Target, a bacterial YlxR domain-containing protein: MPEERRRRPRRCVGCGAEMPKRGLIRVVRTPDGRVSLDRTGKMPGRGAYICPSPSCLAMAAKKRSLSRALRVEVPPEVMEEIGALLREAEVEGDG

Starting minibinder, 79 residues: SRRRRNMRIFRRLERMFKRKYGKRYRRLYYLGVGGDIVFALLVLMNKRGERDAYIAIFRLFKSGELVLLEFFNTNEPQQ

The predicted pose of the binder on its target:
């Protein structure tokens, strides 16, 4: 199936696990050098991936894995956006 | 229920951080509970008026006690 060939695995920079990229959060450094959360998976630029879990976000932050993978400092605003995304997933059961 | 417990933990943590940081406090994201471990993302304003983001990790005991295990800035190198 063509759709399955597009699901090349990516490695979470938090825990190191390989997963289909649709199951991962993508943070991107766009060609203009800005860092942002890529909710579509289609933004141009260098991408780094983490599992949608609090432990992987914490590990990536502790090791600065996103900054290293993107070769640029990840702004606190982007970390906040990831936290909000994780809270939204948790809020499905939190109201 | 799990949802009510999570909301009570969130409110406890939010009150604690608001008291500890006062005007610097901006926002708390309760990220979840994994077993007896609680994760939160805390956003504060630094002295330059910029946002700082911290990961806070607690152990939650059956008594209801929360004990801080780790607290670190997401944008500063670890020592």

None of these binders was made or tested, so every structure and binding effect here is a prediction.

The site was a mostly helical face of the target, with a nonpolar patch around P54, A58 and A61, small residues at G83 and A84, and charges at K62, R64 and E80. The binder laid four strands across it. Binder F39, I55 and F72 covered the patch, Y29 and L31 lay over target G83, and a loop after the last strand reached target R64.

## Mutant 1: L31Y and G32N

In the binder's first strand, L31 rested on target P54 and G83, while G32 grazed target E90. The L31Y/G32N mutant was predicted to engage less strongly than the start, which remained the running best. The tyrosine added target L86 and R87 and a hydrogen bond to the G83 backbone, although binder Q78 left target K62. The extra reach brought no net benefit, and the contacts do not clearly explain why.

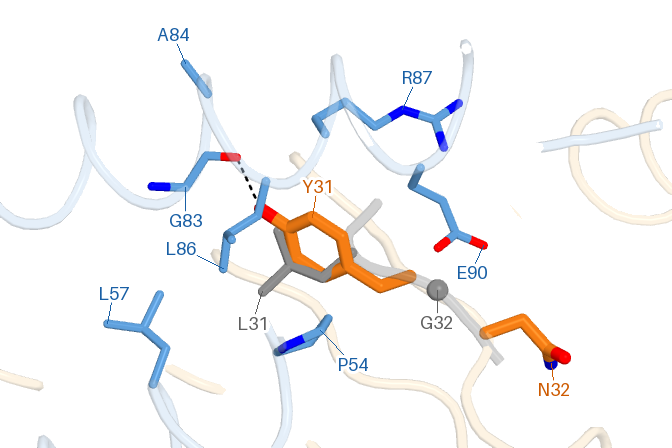
L31Y and G32N near target P54, G83, L86, R87 and E90, with old side chains gray, new ones orange and target residues blue. These views use one predicted model apiece and draw its polar contacts as dashes; a bond that most other predictions lack is treated as absent in the text.

## Mutant 2: R3K and N75S

Binder R3, in the helix, brushed the target's tail; loop residue N75 made a backbone hydrogen bond to target R64 and leaned on P76. Against the running best, R3K/N75S bound tighter in the model, and both mutations were kept. Serine retained the R64 bond, while the lysine had no steady partner. The binder shifted, bringing its F10 and Y30 onto target A89 and pairing the Y30 backbone with target E88. The smaller loop residue may have allowed this resettling.

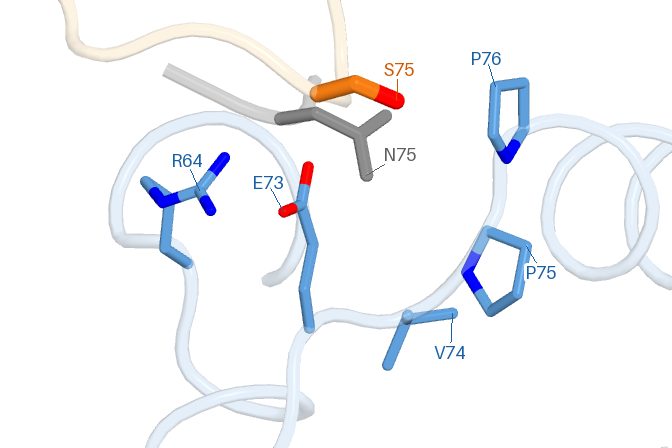
N75S beside target R64, V74 and P76.

## Mutant 3: Y30K and E70F

Binder Y30 paired its backbone with target E88 and A89, and E70, in the fourth strand, formed a salt bridge with target K62. Predicted affinity for Y30K/E70F was severely compromised, and no reliable pose emerged. Phenylalanine cannot keep that bridge, and lysine probably suits A89 poorly; either could have been responsible.

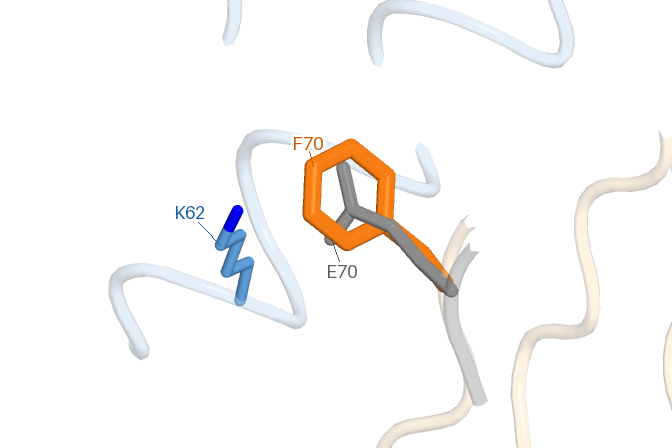
E70F near target K62, overlaid on the earlier pose.

## Mutant 4: E14K and F39N

Binder E14, in the helix, touched target V91, and second-strand F39 covered target P54, S55 and A58. With E14K/F39N, computed binding deteriorated sharply. The binder could not be placed with confidence. A small amide is likely a poor substitute for a ring against proline and alanine, though the charge reversal may have contributed.

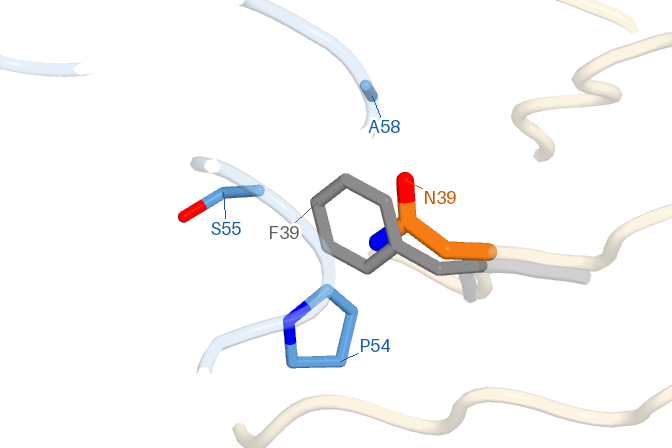
F39N with target P54, S55 and A58.

## Mutant 5: N6R and I55E

The binder's N6 skimmed target E88, while third-strand I55 sat on target A58. The N6R/I55E mutant was predicted to engage far less strongly than the running best. It had no convincing pose, plausibly because burying a carboxylate against alanine costs hydration and supplies no countercharge.

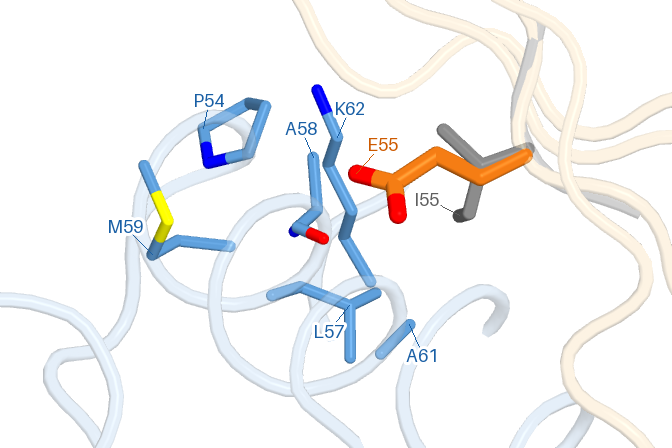
I55E overlaid on the earlier pose, near target P54, A58 and A61.

## Mutant 6: Y29V and F39E

Binder Y29 hydrogen-bonded to target E80 and stretched across G83, A84, R87 and E90; binder F39 covered the nonpolar patch. Y29V/F39E bound far more weakly than the running best in the model. Valine kept only G83, glutamate hardly reached the patch, and the shifted binder lost target E88 and A89. Both rings had probably supplied broad contact that their replacements could not.

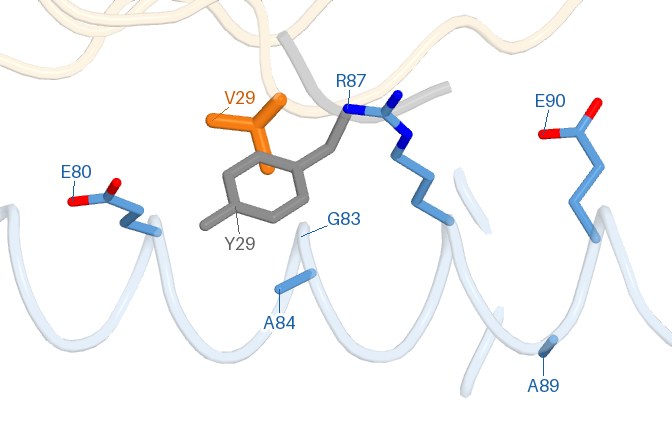
Y29V facing target E80, G83, A84 and R87.

## Mutant 7: R27K and S75N

First-strand binder R27 formed a salt bridge with target E92, and S75 held its backbone bond to target R64. Predicted affinity for R27K/S75N was compromised. In a shifted pose, the lysine approached the like charge of target R87, and the asparagine met target V74 and P76. The contacts with target E88 and A89 gained in mutant 2 disappeared, suggesting that serine had favored that seating.

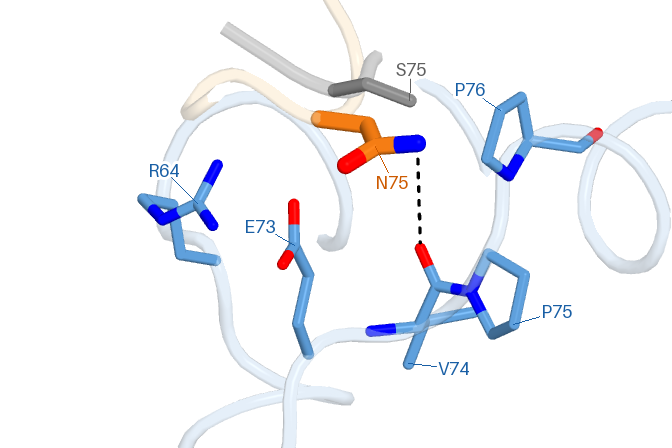
S75N beside target R64, V74 and P76.

## Mutant 8: E14N and S75E

Binder E14 lay against target V91, while the S75 backbone tied the binder's loop to target R64. With E14N/S75E, modelled binding deteriorated greatly, leaving no dependable pose. Glutamate might seem a natural partner for arginine, but a backbone bond needs no charged side chain. Which mutation did the damage is unresolved.

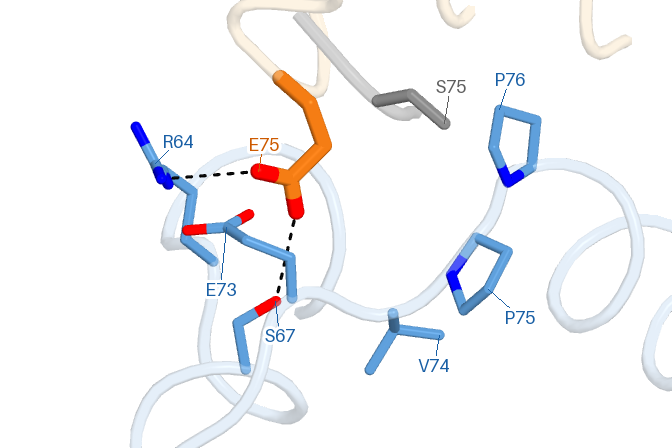
S75E near target R64, S67 and E73.

## Mutant 9: R27V and L41A

Binder R27 paired with target E92, and second-strand L41 pressed against target E80. The R27V/L41A mutant was predicted to engage much less strongly than the running best. Its placement was uncertain, perhaps because shortening both side chains removed a salt bridge and left a gap under the sheet.

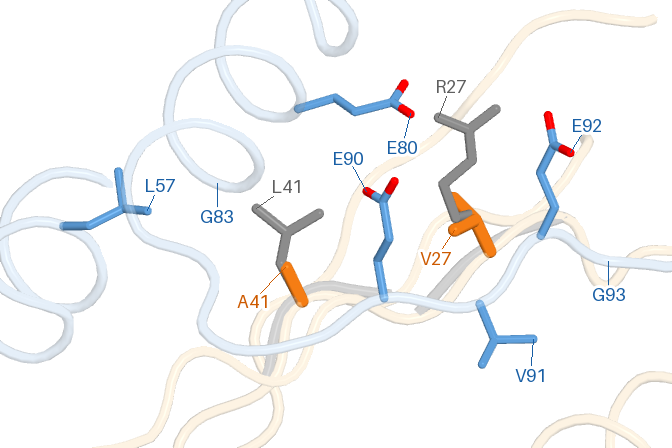
R27V and L41A overlaid on the earlier pose, near target E80 and E92.

## Mutant 10: R2E and Y30E

Binder R2 had no steady partner, whereas Y30 rested on target A89 and bonded to the backbone there. Against the running best, R2E/Y30E bound far more weakly in the model. Binder E30 found a salt bridge with target R87, but the pose moved, pulling binder Y29 off target G83 and R87, and binder F10 off A89. The bridge apparently came at the expense of more useful packing.

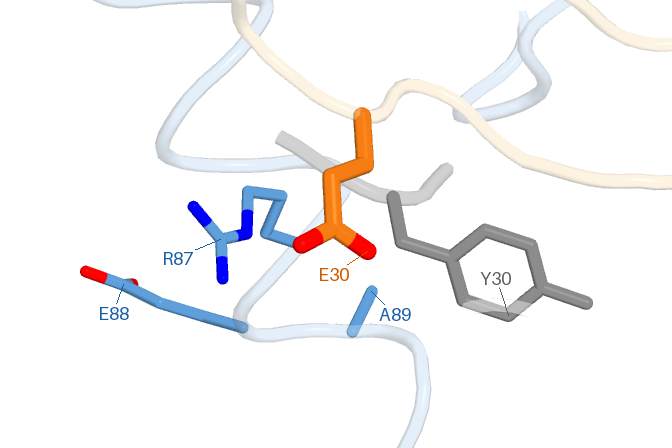
Y30E with target R87, E88 and A89.

## Mutant 11: L28M and F72N

The backbone of binder L28 paired with target V91, and fourth-strand F72 lay across target A61 and K62. Expected affinity for L28M/F72N was badly compromised, with no trustworthy pose. Methionine can make the same backbone bond, so the lost ring is the likelier cause.

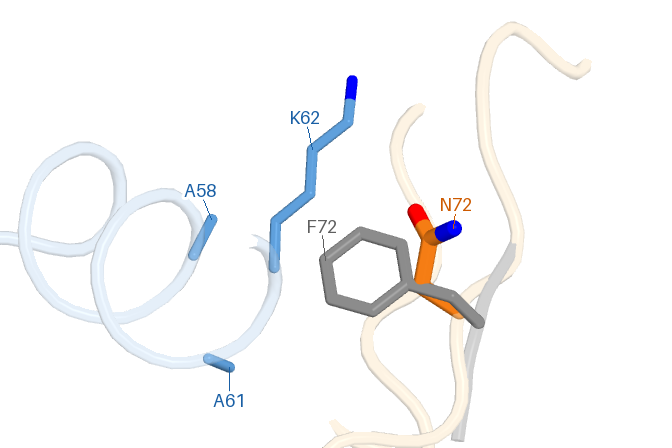
F72N overlaid on the earlier pose, beside target A58, A61 and K62.

## Mutant 12: L41F and F72L

Binder L41 touched target E80, and F72 covered target A61 and K62. With L41F/F72L, predicted binding fell steeply, and no pose was well supported. Both positions stayed nonpolar, so shape presumably mattered: phenylalanine may have crowded one spot, or leucine underfilled the other.

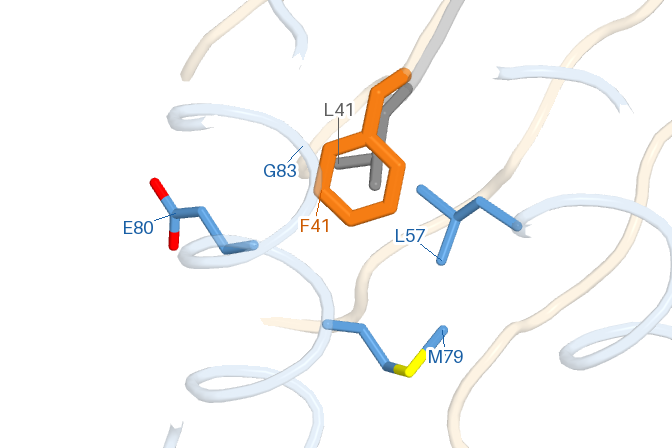
L41F near target L57, M79, E80 and G83.

## Mutant 13: K23L and E70K

Binder loop residue K23 made no lasting contact, while E70 bridged to target K62. The K23L/E70K mutant was predicted to engage less strongly than the running best. The leucine stayed clear of the target and the new lysine sat near K62, probably turning attraction into repulsion. The loss was milder than in mutant 3, so breaking this bridge may not fully explain that result.

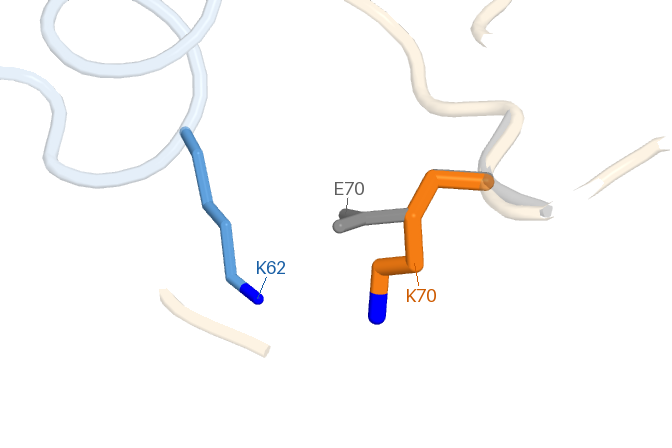
E70K beside target K62.

## Mutant 14: Y25H and F72W

Binder Y25, in a loop, rested on target G93, and F72 on target A61 and K62. Y25H/F72W bound much more weakly than the running best in the model and lacked a credible pose. Tryptophan may have been too bulky. Together with the asparagine and leucine results, this suggests a close fit for phenylalanine, though position 72 never changed alone.

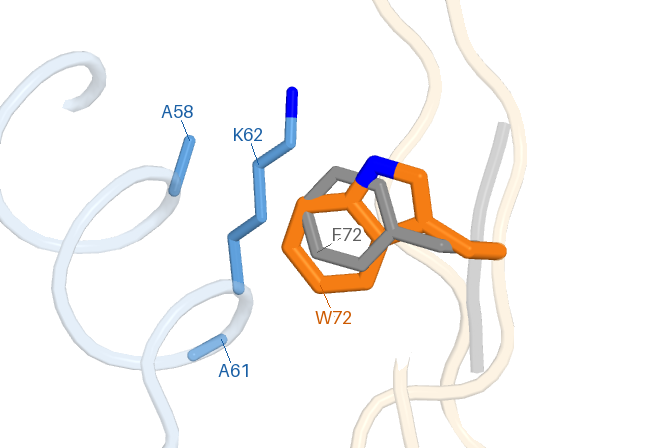
F72W with target A58, A61 and K62.

## Mutant 15: R27K and T74I

Binder R27 bridged to target E92; loop residue T74 nestled against target A61 and M79, its backbone bonded to R64. Computed affinity for R27K/T74I was heavily compromised, and the placement was unreliable. R27K had also appeared in the milder mutant 7, so I suspect the larger isoleucine, lacking threonine's hydroxyl, disturbed the loop.

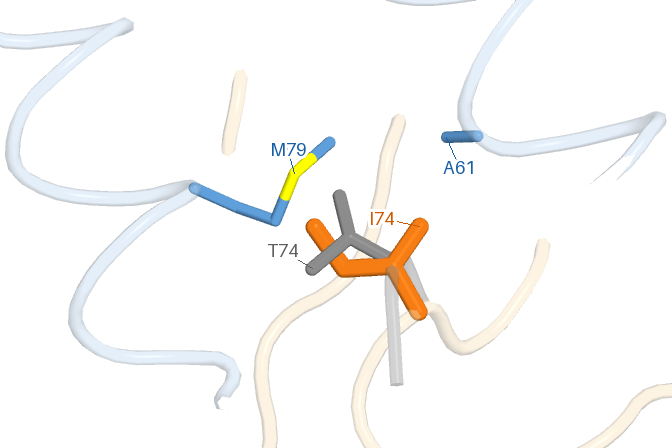
T74I beside target A61 and M79.

## Mutant 16: Y25V and Y29E

Binder Y25 touched target G93, and Y29 lay along the target helix, bonded to E80. With Y25V/Y29E, predicted binding deteriorated greatly. The valine made no steady contact, and the glutamate kept target G83 and A84 and bridged to R87, but the binder slid off E88 and A89. As in mutant 10, new charge pairing seemed unable to repay lost packing.

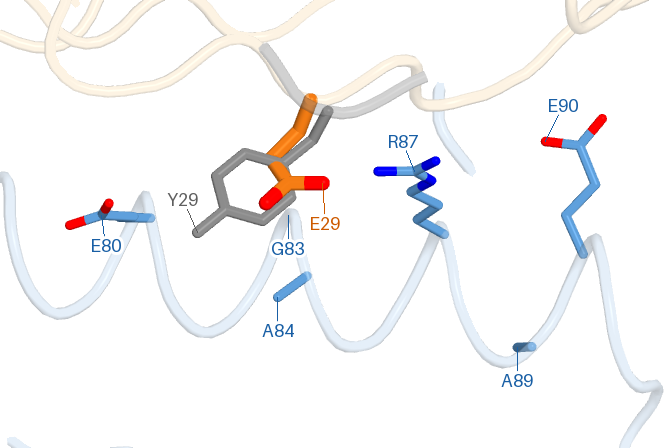
Y29E facing target E80, G83, A84 and R87.

## Mutant 17: Y25L and V43R

Binder Y25 met target G93, and second-strand V43 sat against target E80. The Y25L/V43R mutant was predicted to engage far less strongly than the running best, with no secure pose. Arginine complements glutamate in charge but may not fit a valine's space; the lost tyrosine could also have mattered.

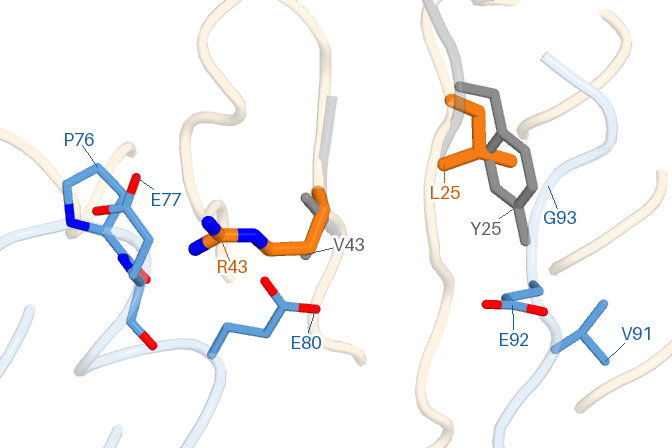
V43R and Y25L overlaid on the earlier pose, near target E77, E80 and G93.

## Mutant 18: K3R and Y30L

Binder K3 had no steady contact, while Y30 lay on target A89 and bonded to the backbone of E88 and A89. Against the running best, K3R/Y30L bound tighter in the model, and both mutations were carried forward. The restored arginine remained unpartnered; leucine kept the E88 bond and A89 packing. A nonpolar side chain appears sufficient here, although the contacts do not explain the gain.

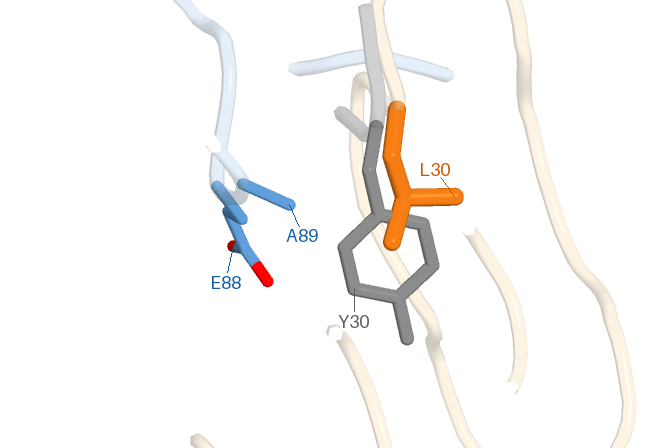
Y30L beside target E88 and A89.

## Mutant 19: G34E and D52E

First-strand binder G34 had no stable partner, and third-strand D52 grazed target P76. Predicted affinity for G34E/D52E improved, and both were kept. Binder E34 lay against target P54 and hydrogen-bonded to the backbone and side chain of S55, while binder E52 still only skimmed P76. Elsewhere, binder N6 gained target E90 and L31 gained target L57, while binder P77 left R64. A carboxylate suits the exposed amides at the start of a helix, making G34E the likelier contributor, though it was not isolated.

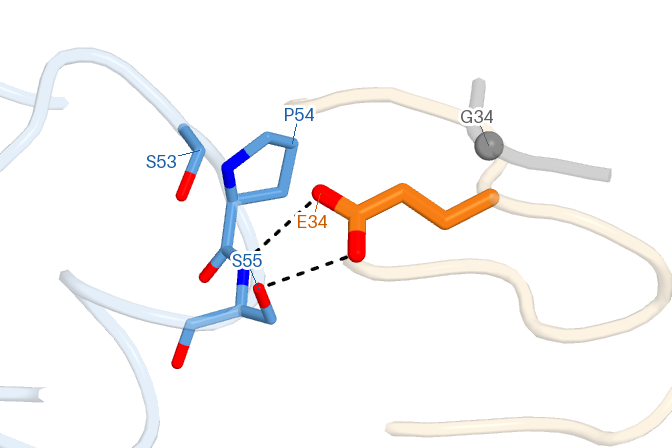
G34E with target S53, P54 and S55.

## What the target wants

Mutant 19 was the overall best, predicted to bind far better than the start, from which it differed by Y30L, G34E, D52E and N75S.

Its sequence: SRRRRNMRIFRRLERMFKRKYGKRYRRLYLLGVEGDIVFALLVLMNKRGEREAYIAIFRLFKSGELVLLEFFNTSEPQQ

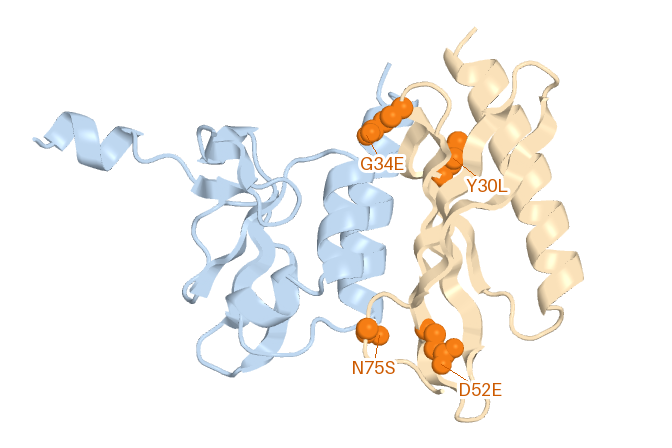
The final complex, with the target pale blue, the binder pale orange and side chains that differ from the start as orange spheres.

Because mutations came in pairs, preferences at single positions remain inferences. The predictions favor a closely fitted, largely nonpolar sheet: binder F39, I55 and F72 over target P54, A58 and A61, and binder Y29, L31, L41 and V43 along the helix bearing target E80 and G83. Around that core, they favor an acid at binder position 70 for target K62, glutamate at 34 for target S55, an uncharged residue such as leucine at 30, and small hydroxyl-bearing residues at 74 and 75, whose backbones hold target R64.

They disfavor charges or small amides on the nonpolar patch, resized core side chains, and positive charge beside target K62. Nor do they reward a salt bridge to target R87 when it costs the surrounding packing.